Side chain changes in a nanobody against an AIG2-like protein

The starting design was a nanobody (VHH) of 120 residues, modelled on a patch made mostly of target loops and helices. The target was a gamma-glutamylcyclotransferase AIG2-like domain-containing protein from Flavobacteriales. Every structure and outcome here was predicted by a model, not measured in an experiment.

Target sequence: MIHYLFVYGTLLKDANNDMSKFLASQSECIGQGYFKGKLYQVSWYPGAIVSDKSSEKVYGSIFKLKDAETVFNVLDEYEGIGEQYPKPHLFKKEQIIAFLEDGSSIEASVYVYNREIKGLNRVESGDFLSTMN

Starting design: QLQLVESGGGLVQPGGSLRLSCEASGFTDSSPNSAWYRQAPGKQRELVAFIRGYRFTNYADSVKGRFTISRDNAKNTVYLQMNSLRPEDTAIYYCAKEDESNEDGPKIYWGKGTPVTVSS

Predicted complex (target, then binder):
């Protein structure tokens, strides 16, 4: 079974980051795109929510996973999902429809923010990398 | 009760190295999300590096390849190894740690800072 991952946050950073290198070794980027949702600044990292009826978009990259179980096990730890982490977990994994630049769409997994958004600042552009500078 | 204590700062010549330490005490959450920030005179505090979970690191572009963040869970201590230091690295360096036990969102605690001066 083929699995896709949508990435919109700190995992998109280039260069010497361990998770970026891990993802590059375990996946193939198939393109950039968006899903229907809203992006917030949680801390030094962002968090998105899914909003299928919204006109707002969360921009990111889509990756085809080589070994989805291995990748999701590592990413769950990265995103703070597991028995050792306080509940409700900060993030949760959801399925979304990602829209690619070529006009196609694909079902992908995404890690979305799982706590209260009240009081968080919006990232109105929907593009976290544009806010990191 | 909850404390972050930085140490290891000081005066160093350009090209030198320093290792900053941040010892955490009184924290009960299991999430080891920590960061180093710095603030130069007259400038805003900026993110330098963070460690998410137990091993996932990220760096500001200005310090990539020169600085390394790491963690010793047994000592509840986060480190910042700073190599090839430059005068523009002169700042007060602050440790930050997230407490994720609050259901509404992560709460960030700050240390008092440790000064680093890079000057010949």
């Amino acid at each position: 079974m083929i699995h896709y991952l949508f990435v919109y946050g700190t995992l998109l950073k280039d260069a010497n980051n361990d998770m970026s290198k891990f993802l590059a070794s375990q996946s193939e980027c198939i393109g950039q795109g968006y899903f229907k949702g809203k992006l917030y600044q949680v801390s030094w990292y962002p968090g998105a929510i899914v909003s299928d009826k919204s006109s707002e978009k969360v921009y990111g990259s889509i990756f085809k996973l080589k070994d989805a179980e291995t990748v999701f096990n590592v990413l769950d730890e990265y995103e703070g999902i597991g028995e050792q982490y306080p509940k409700p977990h900060l993030f949760k994994k959801e399925q979304i429809i990602a829209f690619l630049e070529d006009g196609s769409s694909i079902e992908a997994s995404v890690y979305v923010y799982n706590r209260e958004i009240k009081g968080l600042n919006r990232v109105e552009s929907g593009d976290f990398l544009s806010t990191m500078n | 009760q909850l404390q972050l204590v930085e140490s290891g700062g000081g005066l160093v010549q350009p090209g030198g190295s320093l290792r900053l330490s941040c010892e955490a005490s009184g924290f009960t959450d299991s999430s080891p999300n920590s960061a180093w920030y710095r603030q130069a005179p007259g400038k805003q505090r900026e993110l330098v590096a963070f460690i998410r979970g137990y091993r996932f690191t990220n760096y500001a572009d200005s310090v990539k390849g020169r600085f390394t963040i790491s963690r010793d869970n047994a000592k509840n201590t986060v480190y910042l190894q700073m190599n090839s230091l430059r005068p523009e690295d002169t700042a007060i360096y602050y440790c930050a740690k997230e407490d994720e036990s609050n259901e509404d969102g992560p709460k960030i605690y700050w240390g008092k800072g440790t000064p680093v001066t890079v000057s010949s």

Numbering is sequential along each chain and follows no antibody scheme. Binder A35, L47, F50 and E98 gathered around target W44, with E98 also hydrogen bonding to target S43 and Y45. In CDR2, R52 and R55 formed salt bridges with target E79 and E77, while binder F56 lay against target M19, V74, E77 and Y78. CDR3 also reached target V42, P88, L90 and R115. Each candidate was compared with the working design, the best one up to that point.

1. T57N changed a CDR2 threonine that only grazed target N17 and D18. Binding was modelled for T57N, which neither helped nor hurt. The asparagine grazed the same residues, suggesting that either small polar side chain suited this edge.

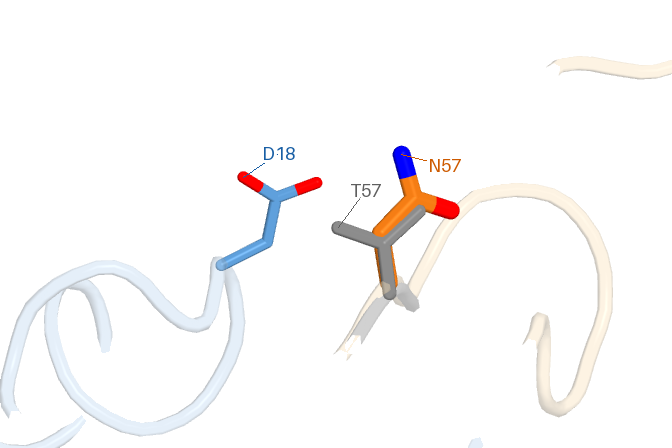
T57N near target D18, with the old side chain gray, the new one orange and target residues blue. The close-ups each come from a single predicted structure, whose polar contacts are dashed; the description keeps to bonds found in a majority of the models.

2. S30E replaced a CDR1 serine that hydrogen bonded to the backbone of target Q84. The predicted affinity with S30E roughly equalled that of the working design. The glutamate held no lasting contact, so the lost bond was probably worth little.

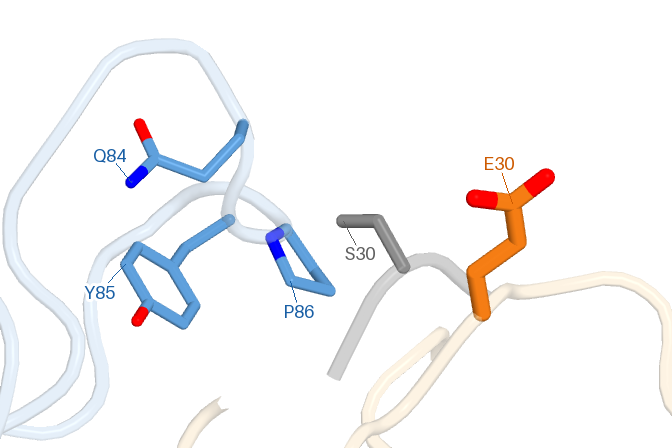
S30E beside target Q84, Y85 and P86.

3. R52F removed the CDR2 arginine that lay against target Y45 and Y78, bonded to the Y78 backbone and paired with E79. In the prediction, R52F appeared severely detrimental to binding. The binder could not be placed reliably. A phenyl ring offers neither charge nor hydrogen bonds, and losing the salt bridge was a plausible cause.

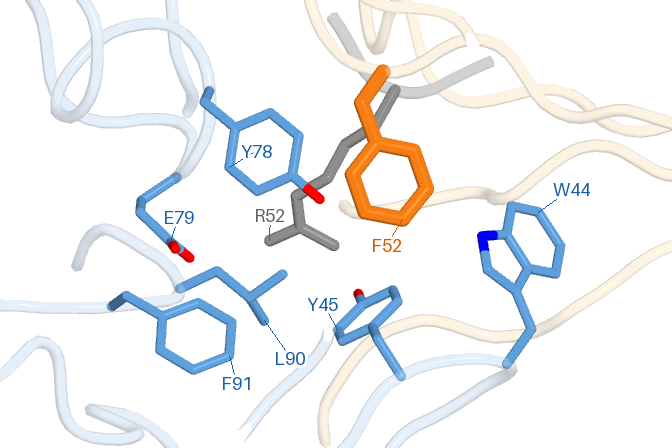
R52F among target W44, Y45, Y78 and E79.

4. S34M lengthened a CDR1 serine at the fringe of target W44. Binding was computed for S34M, which made little difference. Methionine stayed at that fringe, apparently finding no use for its extra nonpolar surface, and binder S30 lost its bond to target Q84.

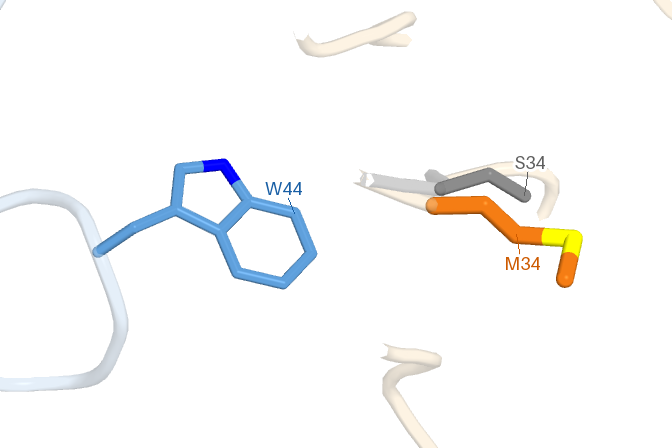
S34M next to target W44.

5. Y54L exchanged a CDR2 tyrosine that brushed target E77 and Y85. The affinity predicted for Y54L trailed that of the working design. No dependable bound arrangement emerged. The flat ring may have mattered, although its faint contacts did not explain the loss.

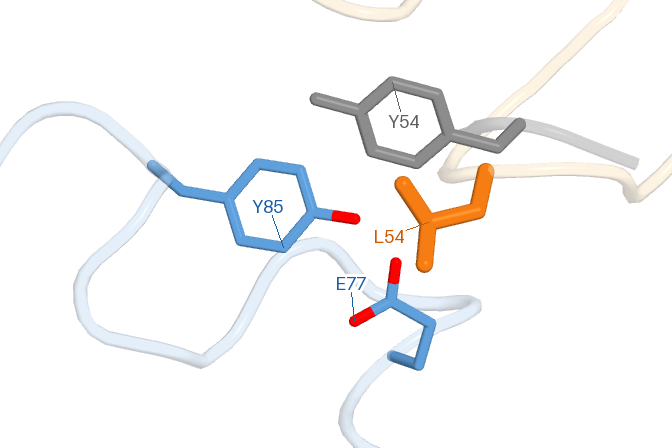
Y54L with target E77 and Y85.

6. Y54H put histidine in place of the same tyrosine, in light contact with target E77 and Y85. Y54H appeared inconsequential for modelled binding. Histidine kept both light contacts, and binder K64 met target D14. Set beside leucine, this suggested a preference for an aromatic or partly polar side chain.

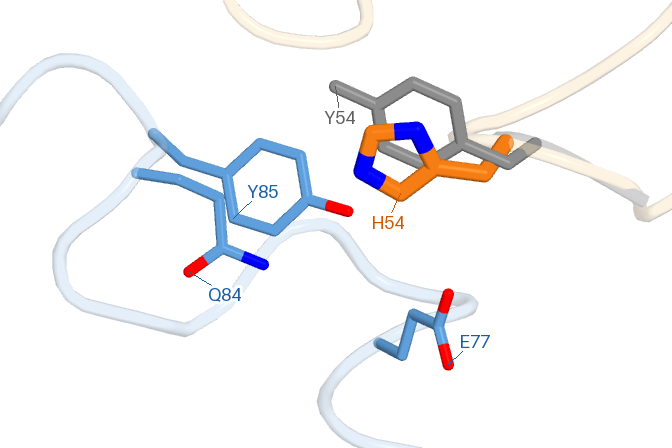
Y54H with target E77, Q84 and Y85.

7. N102W enlarged a CDR3 asparagine whose backbone hydrogen bonded to target R115. Predicted binding was evaluated for N102W and stayed about level. Tryptophan found no stable partner, and binder S30, E100 and E103 lost contacts. Gains elsewhere, including bonds from binder D61 and K64 to target N16, may have compensated.

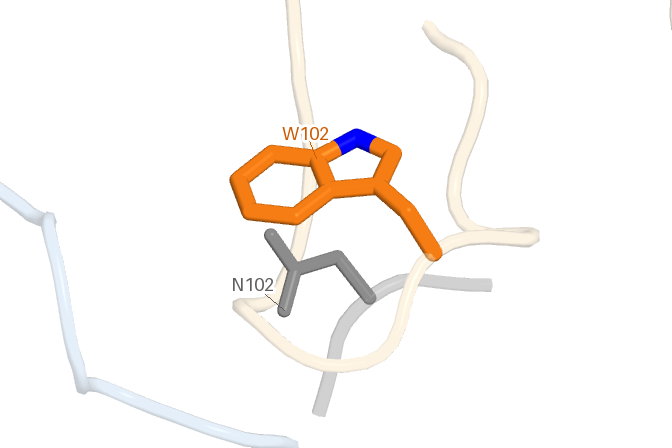
N102W, with the old binder laid onto the new pose and no target residue near enough to draw.

8. N33L altered a CDR1 asparagine that skimmed target W44. The affinity expected from N33L fell below that of the working design. The complex could not be modelled with confidence. A polar group may have been needed here, though the original contact gave little evidence of why.

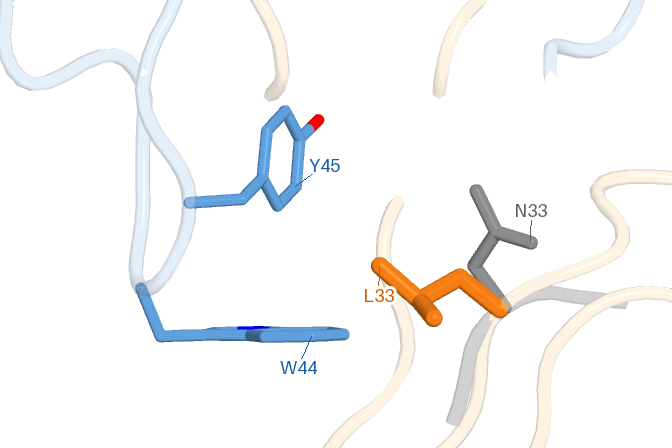
N33L near target W44 and Y45.

9. G105Y added a ring at a CDR3 glycine that scarcely reached target Y113 and R115. G105Y appeared neutral for computed binding. The tyrosine rested on target L120, and the backbone of binder D104 bonded to target R115. Added contacts alone evidently did not ensure a gain.

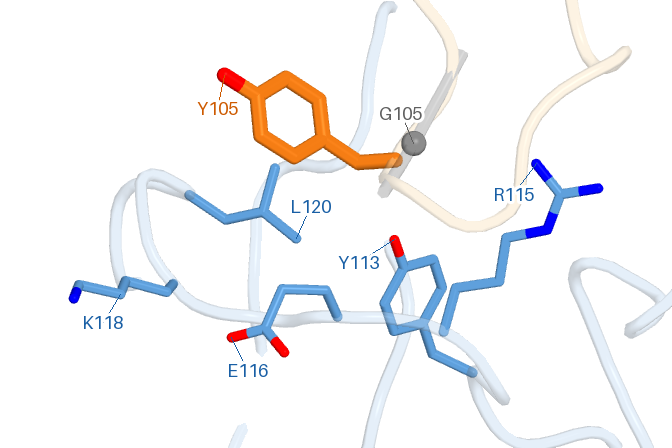
G105Y with target Y113, R115 and L120.

10. A35Y placed a large ring where a CDR1 alanine sat against target W44. Binding was modelled for A35Y, which hurt it. No convincing placement was found, perhaps because tyrosine crowded a space suited to a methyl group. The starting design remained the working design.

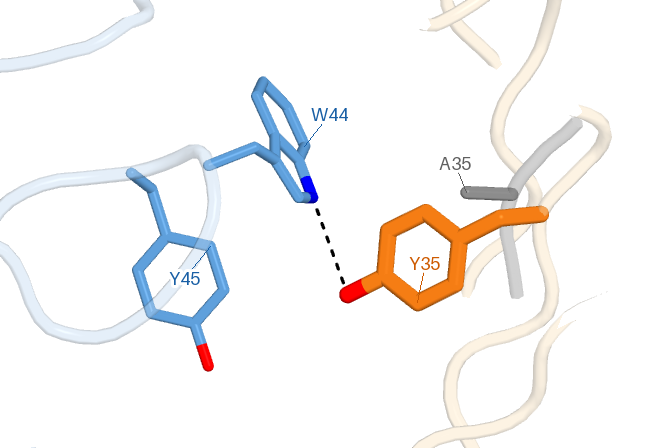
A35Y beside target W44 and Y45.

11. P106V replaced a CDR3 proline that rested on target V42 and L90. The predicted affinity conferred by P106V exceeded that of the working design, and the change was kept. Valine still touched target L90, while the backbone of binder G105 bonded to target R115 and binder Y54 met target Q84. Releasing proline's backbone constraint may have let the loop settle while preserving a nonpolar contact.

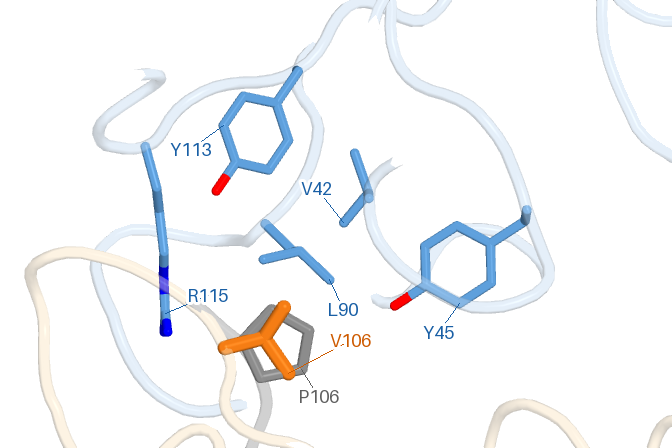
P106V among target V42, L90, Y113 and R115.

12. D29L changed a CDR1 aspartate that lay just within reach of target P86. D29L appeared detrimental to predicted binding. Leucine made no persistent contact, so the interface offered no clear explanation. An exposed nonpolar group may simply have suited the loop less well.

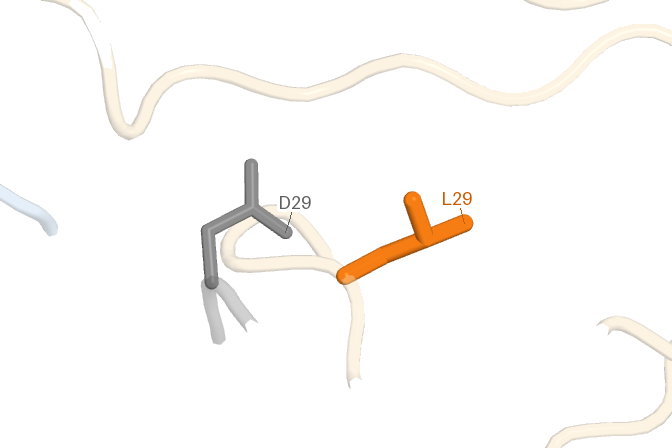
D29L, with the old binder superposed on the new pose and no target residue in drawing range.

13. E100L removed the charge from a CDR3 residue that touched target P86 and bonded through its backbone to target R115. Binding was computed for E100L, which helped, and it joined P106V in the working design. Leucine kept both contacts and also pressed against target L90 and R115. Binder P32 and V106 gained packing on target Y85 and Y113, while binder E103 left target P88. The target's proline, leucine and arginine stem probably formed a patch better matched by a nonpolar side chain.

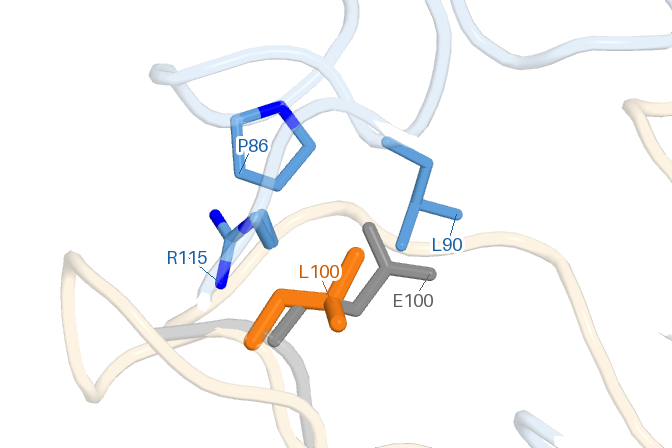
E100L with target P86, L90 and R115.

14. L100D put a short acid in place of that leucine, which contacted target P86, L90 and R115. The modelled affinity with L100D trailed that of the working design. Aspartate retained the contact with target P86 and the backbone bond but lost the other packing, and binder V106 left target Y113. With both acids behind leucine, nonpolar coverage seemed to be what counted.

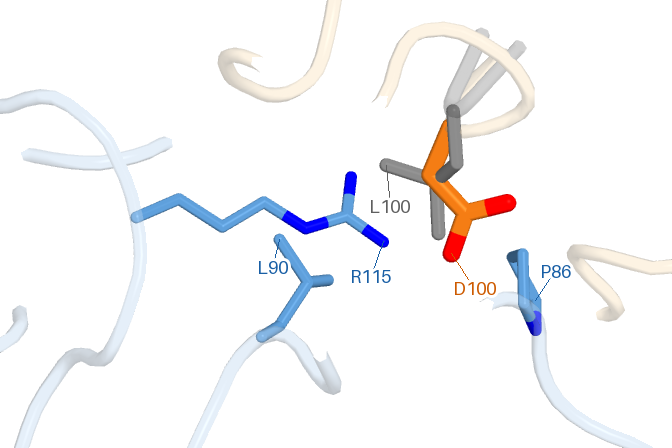
L100D with target P86, L90 and R115.

15. R52K substituted lysine for the CDR2 arginine that engaged target Y45, Y78 and E79. R52K appeared inconsequential for predicted binding, and arginine stayed. Lysine kept the salt bridge to target E79 and the packing on Y78, but not the Y45 contact or the backbone bond. Binder N33 gained a bond to target Y45. Taken with R52F, this pointed to positive charge on a flexible chain as the main requirement.

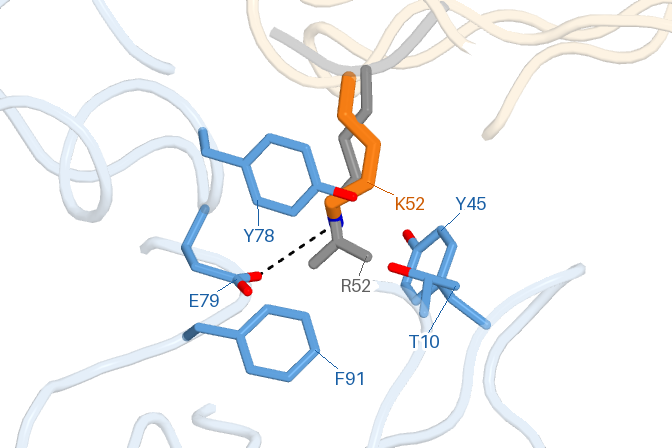
R52K among target Y45, Y78 and E79.

16. F50K introduced a charge at a CDR2 phenylalanine that by then lay against target T10 and W44. Binding was predicted for F50K, which weakened it. Lysine only brushed target T10, and binder L47 also lost hold of target W44. Other contacts shifted in both directions, but the likeliest cost was the loss of a nonpolar ring beside the tryptophan.

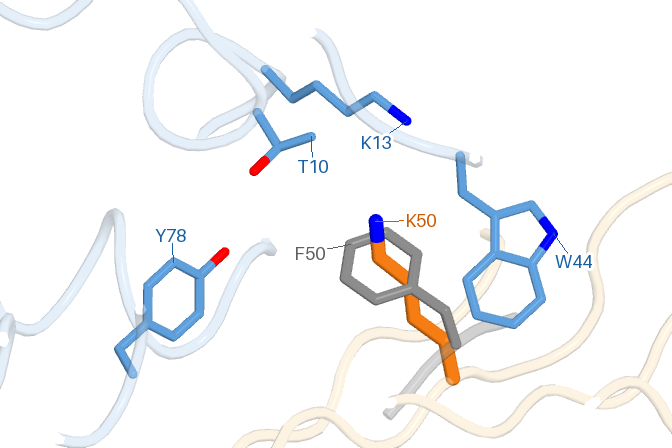
F50K near target T10, K13, W44 and Y78.

17. A96I enlarged an alanine at the base of CDR3 that had no consistent target contact. The computed affinity conferred by A96I far exceeded that of the working design, and the change was carried forward. Isoleucine reached target W44, as did binder R52, while binder N33 bonded to target Y45 and binder P32 met target P86. Binder E98 gave up its packing on target W44, and binder R52 its bond to target Y78. The branched side chain probably filled a gap beside the tryptophan.

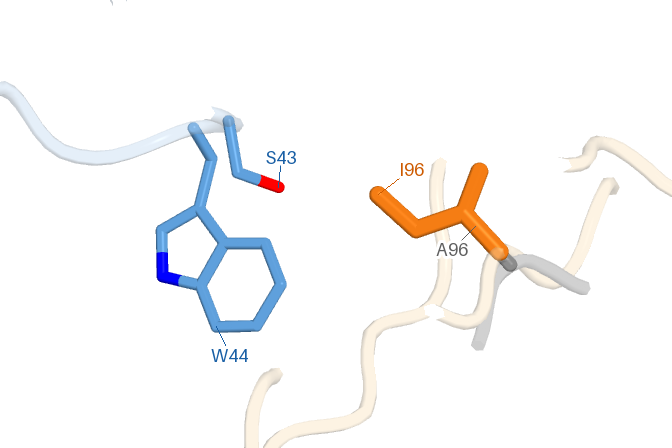
A96I beside target S43 and W44.

18. I96N swapped that isoleucine, seated against target W44, for a polar residue of similar size. I96N appeared strongly detrimental to modelled binding. Asparagine only skirted target S43 and W44, and binder E98 lost its bond to target S43. Alanine and asparagine together implied that the position needed both bulk and nonpolar character.

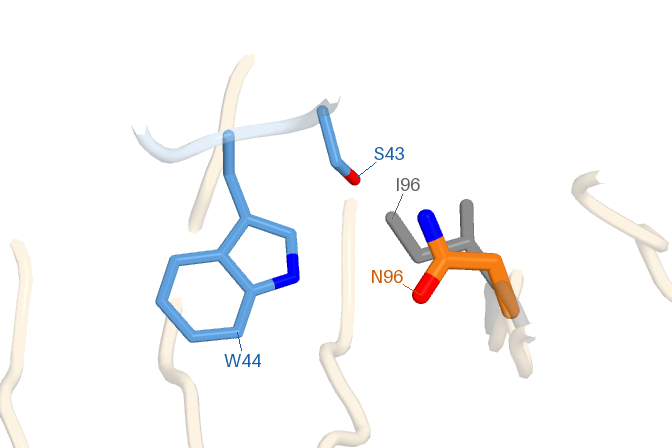
I96N beside target S43 and W44.

The best design of the series was A96I+E100L+P106V. It was predicted to bind far better than the start, and its interface was modelled with confidence.

Final design: QLQLVESGGGLVQPGGSLRLSCEASGFTDSSPNSAWYRQAPGKQRELVAFIRGYRFTNYADSVKGRFTISRDNAKNTVYLQMNSLRPEDTAIYYCIKEDLSNEDGVKIYWGKGTPVTVSS

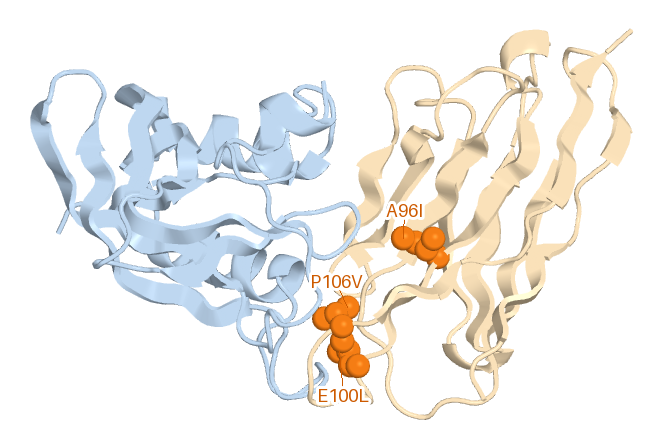
The whole final complex, with the target pale blue, the binder pale orange and the side chains of A96I+E100L+P106V as orange spheres.

Above all, the predictions favored a close nonpolar enclosure for target W44, built from binder I96, F50, L47 and a small A35. They also favored leucine at binder position 100, against target P86, L90 and R115, and valine over proline at 106, which finished against target V42 and Y113. Binder position 52 called for a positive side chain, arginine or lysine, facing target E79. Binder E98, R55 and F56 also carried the final interface but were never varied, so their needs remained untested.

The predictions argued against the polar or charged replacements tried at binder positions 50, 96 and 100, and against large rings at 35 and 52. Nonpolar character was no general remedy, since leucine fared worse at binder positions 29, 33 and 54. The favored residues there were aspartate at 29, an asparagine at 33 that ended up bonded to target Y45, and tyrosine or histidine at 54. Added nonpolar surface was favored where it fitted closely against target W44 or the patch around target L90.